The starting design was a 125-residue nanobody (VHH) directed against a bacterial response regulatory domain-containing protein. It sat with its CDR3 loop across a surface formed by target helices and a neighboring strand. All structures and binding outcomes described here were computed, not measured.

Target sequence: MDVLVAENDVSALSHIAELIQRLGHNVEKAGTAQVTLDIARENAFDLLFLDMSLPDMKAQELIEKLKELLPDIRIVTMTAVSTDELEKEIRTLGIVYYMSKPVSENILKDILDHISTIKKNGKVYLTSDHP

Starting nanobody sequence: QVQLVETGGGLVQTGGSLRLSCKASGRNANSGEMGWFRQAPGKERDFVAKINSDGSDTTYADSVKGRFTISRDNASNMVYLLMNNLKPEDTAVYYCAALLLDGWNIRGPEDYAYWGQGTQVTVSS

Predicted starting complex, target first:
């Protein structure tokens, strides 16, 4: 898959991107919301991992703008500080998964495998299945 | 890769009971929500029941509430559907489905990654 990672912490960004690349995906890195948007205007992505704490834009605003640019993009949010209210609000924006930091390699692999499998499945489940 | 295999389908009379089983295998096969769906000929695949990873939260379609019970045994990687008081309209191919992890935003069957081959349930008059 073509994956974009938006994370302000340079060390965390490099670590997450290395994990995704070792798992067999193409990855691009963005350190700010504006860089994320600039990359998304020029490239297509299957999946975004989005840190909720980017310095230059609220995550809610960035999600809305990205969905305008890339209507089919799937978004996984990452946060170090979560409340039930924040999670409920973010889930209404049509993200696919709400993830806690620190990012576990096993959880990241399961997310990537799941989304890759859904993408392969496509519309096959809509065909008549005969026993 | 997660693999799911359903068993326990068959022919049963109206008012009868069946228990469907789903064996999950593969890395983290029991890490997430699992569910049962069914598909009658010429119809879309319909939700039946779902259960979260530790079995603490279950959800049922209105058409099966009070008659069907979903359960899971994570030690054996099994999910079950106990179907009581079966009706002819319950006739379908029943599918087991799985997610890796809890916590997904699910819109419908298209958001489940892994599926079994299905098992036929036929309810006669």
């Amino acid at each position: 898959m073509d994956v974009l990672v938006a994370e302000n912490d340079v060390s965390a960004l490099s670590h997450i991107a290395e994990l995704i690349q070792r798992l067999g995906h193409n990855v691009e890195k963005a350190g700010t919301a504006q860089v994320t948007l600039d990359i998304a205007r020029e490239n297509a992505f299957d999946l975004l991992f989005l840190d909720m704490s980017l310095p230059d834009m609220k995550a809610q605003e960035l999600i809305e703008k990205l969905k305008e640019l890339l209507p089919d993009i799937r978004i996984v949010t990452m946060t170090a500080v979560s409340t039930d209210e924040l999670e409920k609000e973010i889930r209404t924006l049509g993200i696919v998964y709400y993830m806690s930091k620190p990012v576990s390699e096993n959880i990241l692999k399961d997310i990537l495998d799941h989304i890759s499998t859904i993408k392969k499945n496509g519309k096959v489940y809509l065909t008549s299945d005969h026993p | 890769q997660v693999q799911l295999v359903e068993t326990g389908g068959g022919l049963v009379q109206t008012g009868g009971s069946l228990r469907l089983s789903c064996k999950a295998s593969g890395r983290n096969a029991n890490s997430g929500e699992m569910g049962w769906f069914r598909q009658a000929p010429g119809k879309e695949r319909d939700f039946v029941a779902k259960i979260n990873s530790d079995g603490s939260d279950t959800t049922y379609a209105d058409s099966v509430k009070g008659r069907f019970t979903i359960s899971r045994d994570n030690a054996s990687n099994m999910v079950y559907l106990l179907m009581n008081n079966l009706k002819p309209e319950d006739t379908a191919v029943y599918y087991c489905a799985a997610l890796l992890l809890d916590g997904w935003n699910i819109r419908g069957p298209e958001d489940y990654a892994y599926w079994g081959q299905g098992t036929q349930v036929t309810v006669s008059s």

Numbering is sequential along each chain, rather than following an antibody scheme. In CDR3, binder Leu99, Leu100, Leu101 and Trp104 lay against a region including target Tyr97, Asp110 and His114, Asn105 hydrogen-bonded to the target backbone, and Ala113 and Tyr114 met target Thr117. From CDR1, Arg27 formed a salt bridge with target Asp110. Each variant was made from, and compared with, the best design so far (the parent), and its mutations were kept only if it ranked higher.

The W104D variant was predicted to lose much of its affinity for the target. Binder Trp104 had covered target Val96, Tyr97, Ile111, His114 and Ile115, and with aspartate there the nanobody could not be placed reliably. A small, charged side chain was probably a poor substitute for an indole on this largely nonpolar patch.

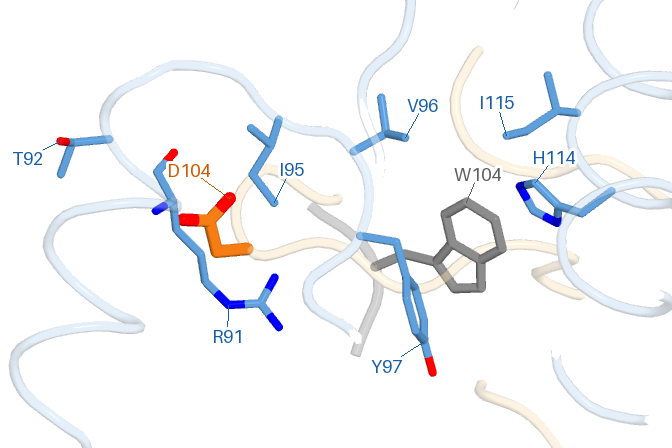
W104D overlaid on the parent's pose near target Val96, Tyr97, His114 and Ile115, with the old side chain in gray, the new one in orange and target residues in blue. Here and below, any dashes link polar atoms that lie close in one sampled model; the discussion ignores those that don't recur across predictions.

Adding P109T+D111E to the binder was expected to make binding weaker. In CDR3, Glu111 kept the backbone hydrogen bond to target His114 and gained a salt bridge with target Arg74, but Thr109 lost the proline's contact with target Tyr125. That loss, or a more flexible loop, may have outweighed the new charge pair.

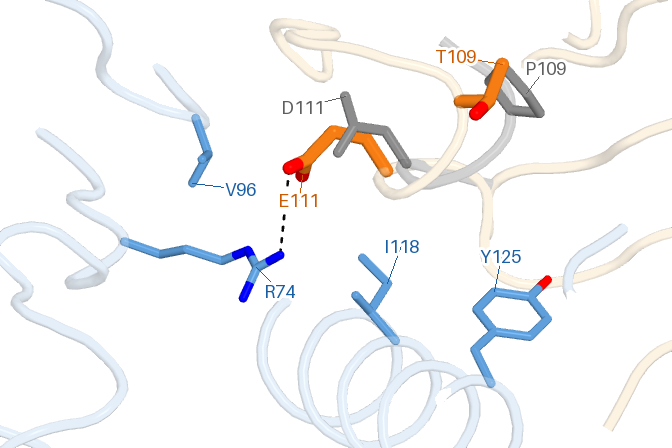
P109T+D111E with target Arg74, Val96, Ile118 and Tyr125.

With G103F+W104Y, predicted target engagement improved, and this variant became the parent. Binder Gly103 had offered only a backbone hydrogen bond to target Arg91. In a shifted pose, Phe103 took over most of the tryptophan's patch: target Val96, Tyr97, Ile111 and His114. Binder Tyr104 now lay along target Arg91 and Ile95 through Tyr98, hydrogen-bonding to Glu87 and, backbone to backbone, to Val96. Binder Asp102 and Asn105 gave up their hydrogen bonds to target Tyr97 and Val96, respectively. The two rings plausibly covered more surface than one had, although neither mutation was tested alone.

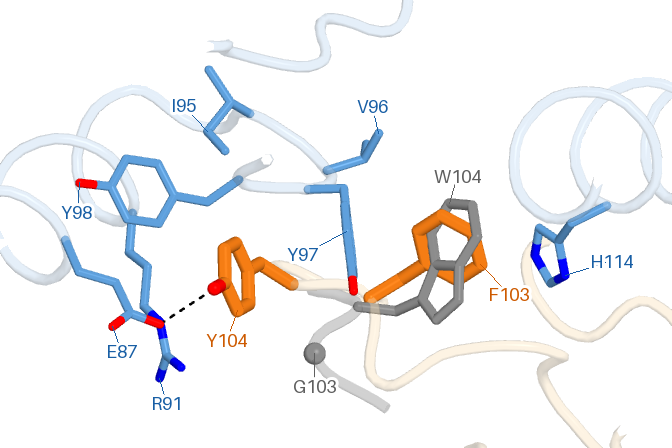
G103F+W104Y with target Glu87, Arg91, Val96, Tyr97, Tyr98 and His114.

Modeling suggested that D102S+F103D greatly loosened binding relative to the new parent. No dependable arrangement of the complex emerged. Binder Asp102 had only grazed target Tyr97, whereas Phe103 had occupied the nonpolar patch, so a carboxylate at 103 was the likelier, though unproven, cause.

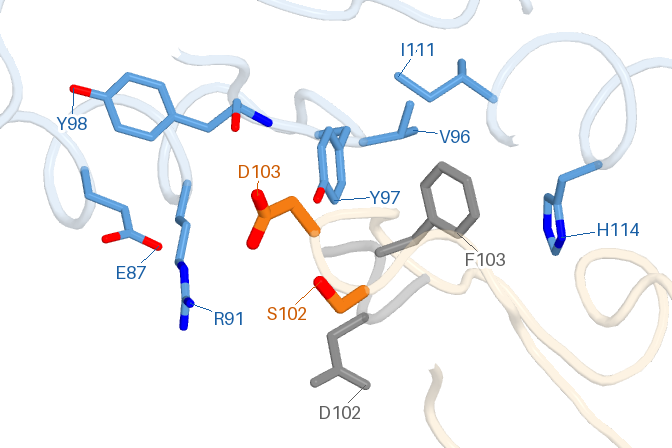
D102S+F103D overlaid on the parent's pose, with target Val96, Tyr97, Ile111 and His114.

Relative to the parent, D111N+Y112W seemed to strongly disfavor complex formation in the prediction. Binder Asp111, which in this parent formed a salt bridge with target Arg74, became a neutral asparagine that only hydrogen-bonded to it. Binder Trp112, like the tyrosine, scarcely reached target Ile118 and Asn121. The lost charge pair may have mattered, and new contacts from binder Arg45 and Pro109 to target Tyr125 did not compensate.

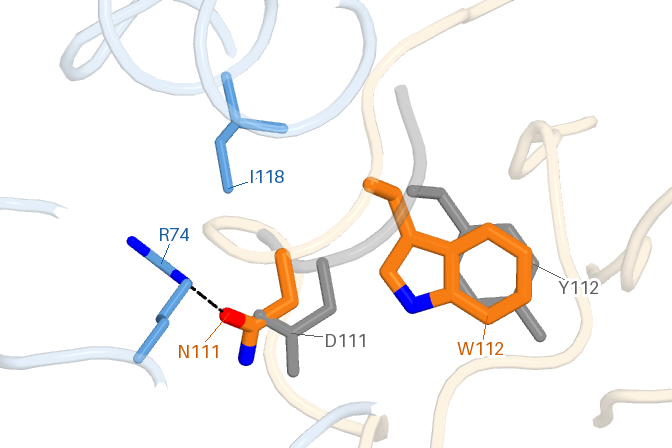
D111N+Y112W with target Arg74 and Ile118.

The A113R variant was predicted to suffer a large loss of affinity. Binder Ala113, late in CDR3, had nestled against target His114 and Thr117, with a backbone hydrogen bond to Asn121. Arginine left the binding geometry uncertain, perhaps because there was too little room against the helix for so long a side chain.

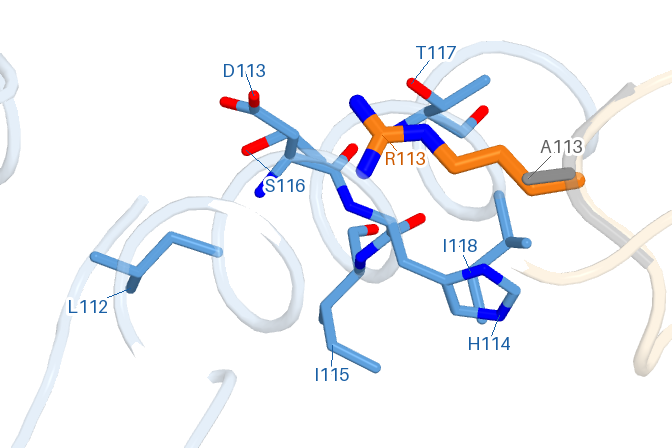
A113R overlaid on the parent's pose, with target His114, Thr117 and Ile118.

Introducing Y114P was expected to make binding much weaker. Binder Tyr114 had rested on target Thr117, but proline made no lasting contact. The adjacent binder Ala113 also lost its contacts with target His114 and Asn121, and binder Leu100 separated from target Asp113. Proline's constrained backbone may have distorted the end of CDR3.

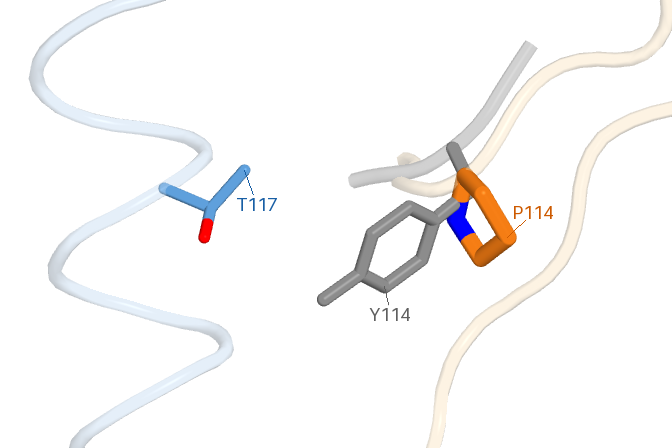
Y114P with target Thr117.

Predicted target engagement fell sharply with A113G. Glycine kept the backbone hydrogen bond to target Asn121 but no longer touched target His114 or Thr117, and a new contact between binder Leu101 and target Ile107 did not make up for it. The alanine methyl group apparently filled a small space, and may also have steadied the loop.

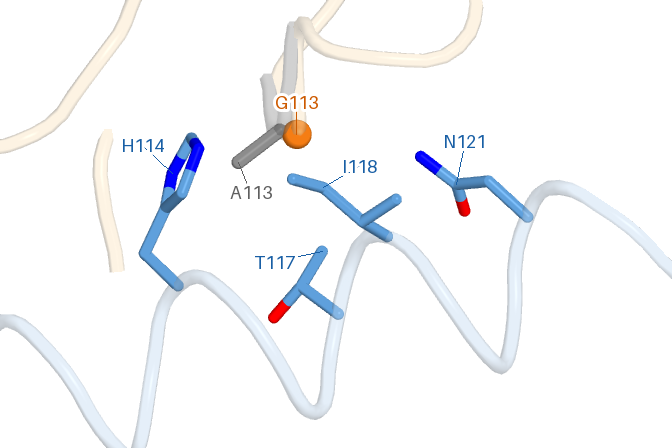
A113G with target His114, Thr117, Ile118 and Asn121.

The modeled complex suggested that A113D loosened binding considerably. The aspartate touched and hydrogen-bonded to target His114, but the alanine's contacts with target Thr117 and Asn121 disappeared. Binder Leu99 also left target His114, and binder Asn28 lost a hydrogen bond to target Asp110. Together with the arginine and glycine results, this pointed to a snug site suited to a small nonpolar side chain.

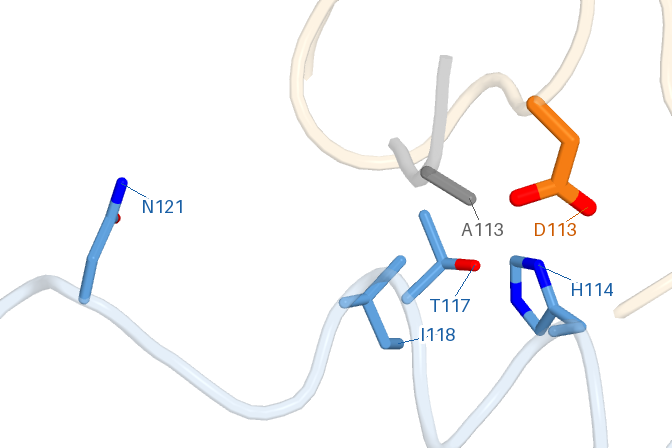
A113D with target His114, Thr117, Ile118 and Asn121.

Compared with the parent, L100V was predicted to favor complex formation, and it was carried forward alongside G103F+W104Y. Binder Leu100 had touched target Asp110, Asp113 and His114. Valine gave up the Asp113 contact but added a backbone hydrogen bond to His114, suggesting that the shorter side chain let CDR3 settle better against the helix. The gain came even though binder Leu101 lost contact with target Asp110, and binder Tyr114 with target Thr117.

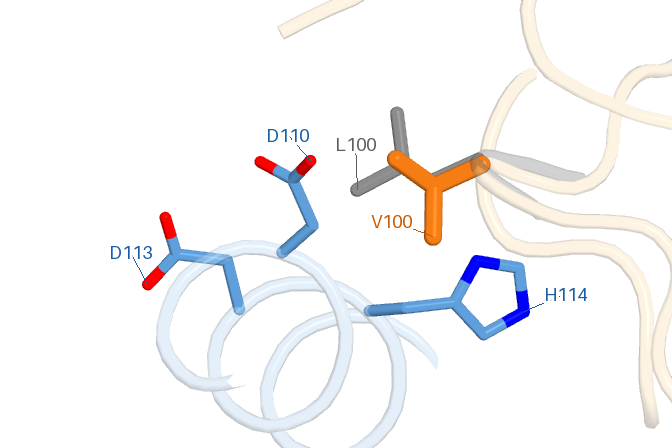
L100V with target Asp110, Asp113 and His114.

The L99D+Y104L variant was predicted to bind far less tightly than this new parent. Binder Asp99 still touched target His114, as the leucine had. Binder Leu104 kept the backbone pairing with target Val96 but lost the tyrosine's hydrogen bond to Glu87 and its reach to Arg91 and Tyr98. Binder Val100 also detached from target His114, and binder Asn105 from the target Arg91 backbone. Either the missing phenol or the added charge could have been responsible.

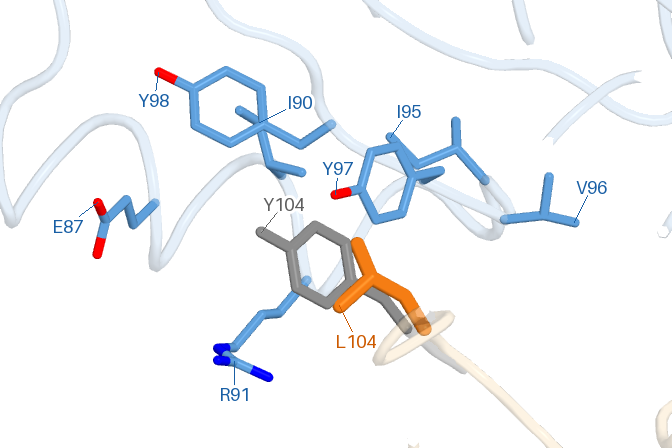
The Y104L mutation with target Glu87, Arg91, Val96, Tyr97 and Tyr98.

Adding L101V+N105I was expected to weaken binding markedly. Binder Val101 retained the leucine's contacts with target Tyr97 and Ile111 and added Asp110. Binder Ile105 lay against target Arg91, Ile95 and Val96 and paired with the Val96 backbone, but could not replace the asparagine side chain's hydrogen bonds to the backbone of Arg91 and Ile95. Binder Val100 lost its bond to target His114, and binder Phe103 its contact with target Ile111. The added nonpolar contact seemed a poor trade for these interactions.

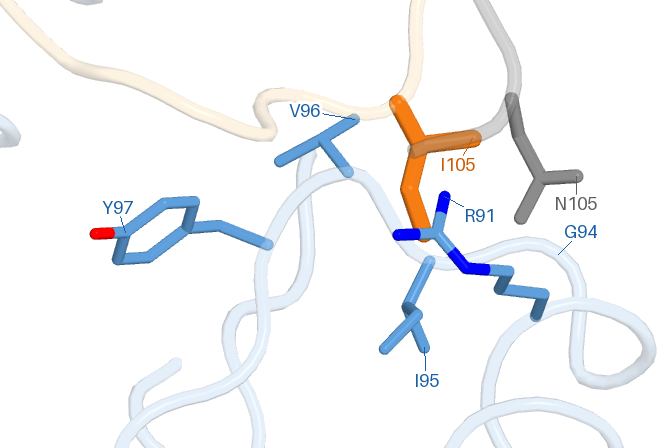
The N105I mutation with target Arg91, Gly94, Ile95, Val96 and Tyr97.

For A98V+R107N, computed target engagement was reduced. Binder Ala98 had just brushed target His114, and binder Arg107 had sat close to the like-charged target Arg74; neither replacement held a persistent contact. Removing that repulsion might have been expected to help, but binder Leu99 and Val100 both lost hold of target His114, possibly because the bulkier valine displaced the start of CDR3.

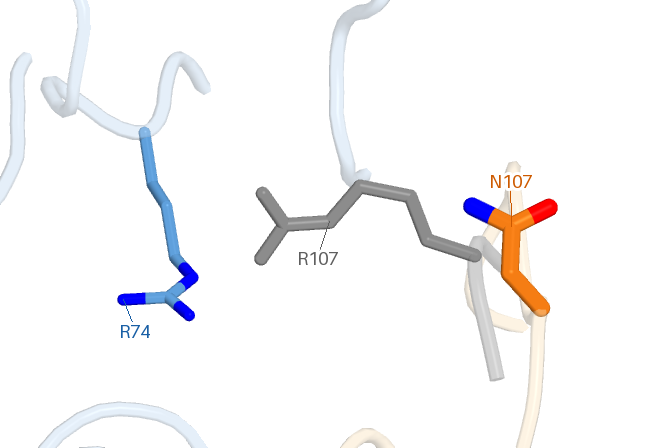
The R107N mutation with target Arg74.

Modeling indicated that L101T+Y112L loosened binding severely. The nanobody had no well-defined position on the target. Binder Leu101 had rested against target Tyr97 and Ile111, while binder Tyr112 had been marginal to the interface. A smaller, more polar residue at 101 was a plausible cause, although the tyrosine might have supported the loop's shape.

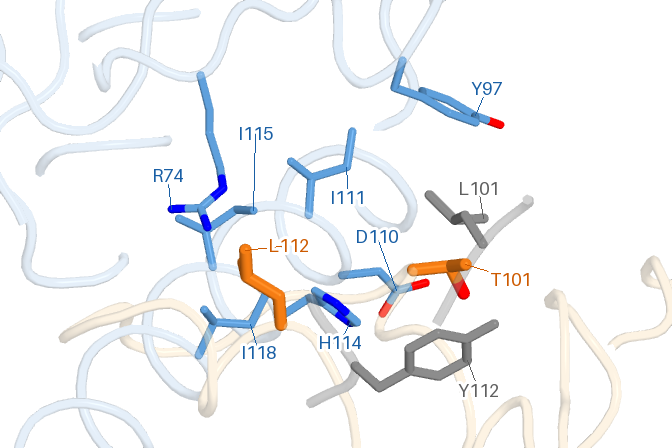
L101T+Y112L overlaid on the parent's pose, with target Tyr97, Ile111, His114 and Ile118.

Relative to the parent, N28F+D102Y appeared strongly unfavorable for complex formation, and the prediction did not settle on a trustworthy pose. In CDR1, phenylalanine could not reproduce the hydrogen bond from Asn28 to target Asp110. In CDR3, a large ring replaced Asp102, which had only skimmed target Tyr97. The two effects could not be separated.

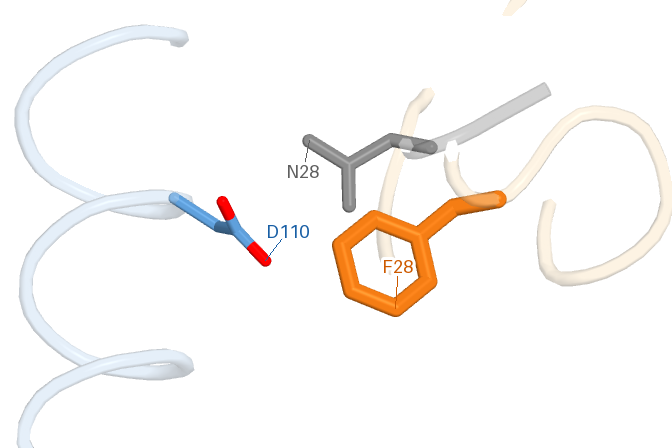
The N28F mutation with target Asp110.

The F103V+Y114F variant was predicted to lose a great deal of affinity, with no credible docked structure. Binder Tyr114 had only faint contact with the target in this parent and lost just its hydroxyl. Binder Phe103 had spanned target Val96, Tyr97, Ile111 and His114, so the more likely explanation was that valine, though nonpolar, was too small for that patch.

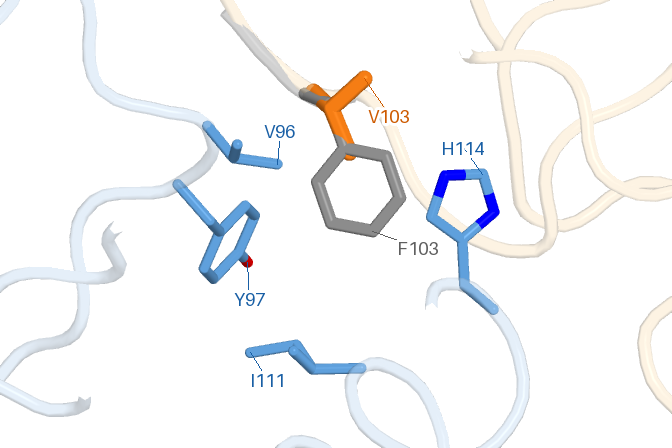
The F103V mutation with target Val96, Tyr97, Ile111 and His114.

Adding L101N alone was expected to make binding far weaker. Asparagine still touched target Tyr97 but lost the leucine's contact with target Ile111, and the neighboring binder Val100 lost both its packing and its hydrogen bond with target His114. A polar amide probably suited this nonpolar spot poorly, consistent with the variant containing L101T.

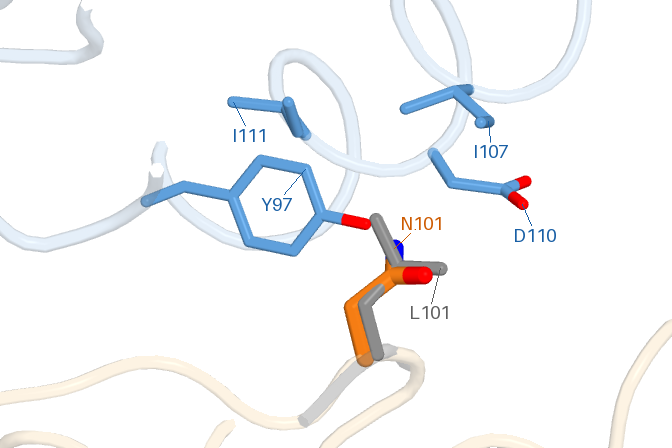
L101N with target Tyr97, Ile107, Asp110 and Ile111.

With N28Y, predicted target engagement declined. The CDR1 tyrosine preserved the hydrogen bond to target Asp110, lay against that residue and added a bond to target Asp113, while binder Tyr114 regained target Thr117. These contacts did not explain the poorer result.

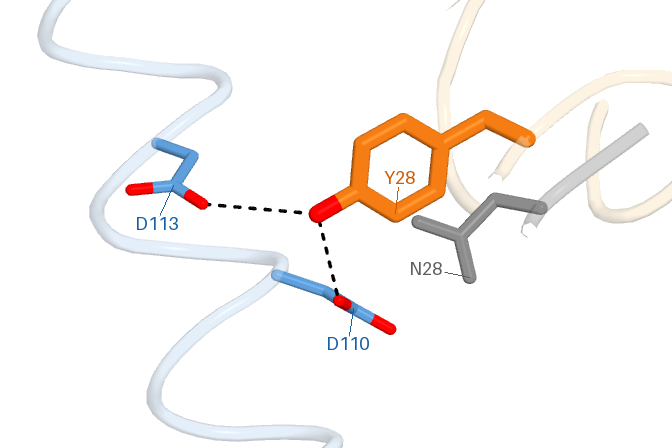
N28Y with target Asp110 and Asp113.

The best design overall therefore carried L100V+G103F+W104Y. It was predicted to bind far better than the starting nanobody, and its interface was modeled with confidence.

Final nanobody sequence: QVQLVETGGGLVQTGGSLRLSCKASGRNANSGEMGWFRQAPGKERDFVAKINSDGSDTTYADSVKGRFTISRDNASNMVYLLMNNLKPEDTAVYYCAALVLDFYNIRGPEDYAYWGQGTQVTVSS

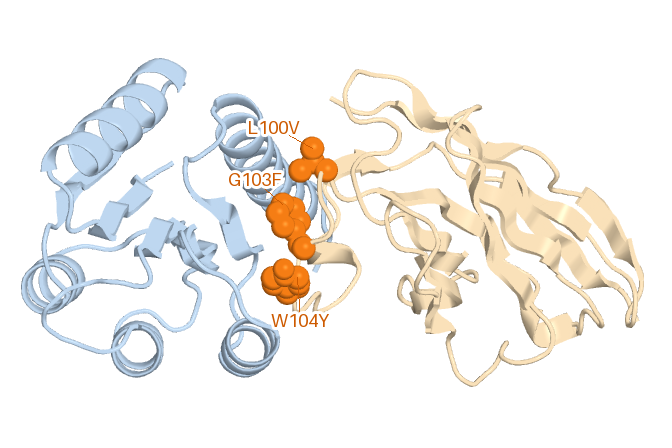
The whole final complex, with the target in pale blue, the binder in pale orange and the side chains at positions 100, 103 and 104 as orange spheres.

The predictions favored a binder that covered the nonpolar patch around target Val96, Tyr97, Ile111 and His114, using a large aromatic ring at binder position 103 and leucine at 101. Beside the patch, they favored tyrosine at 104, whose ring lay along the target strand and whose hydroxyl could reach target Glu87, and asparagine at 105 to bond to the target backbone. Along the helix bearing target His114, compact nonpolar side chains fared best: valine at binder position 100 and alanine at 113. The preferred design also kept binder Asp111 paired with target Arg74 and binder Asn28 bonded to target Asp110. The evidence for 103, 105 and 111, and for tyrosine at 104, came only from combined mutations.

The predictions argued against charged, polar or undersized residues on the nonpolar patch, against glycine or a charged side chain at binder position 113, against proline at 114, and against aromatic rings at 28. Additional contacts were no guarantee of tighter predicted binding, and several poorer variants had lost the hydrogen bond between the binder Val100 backbone and target His114.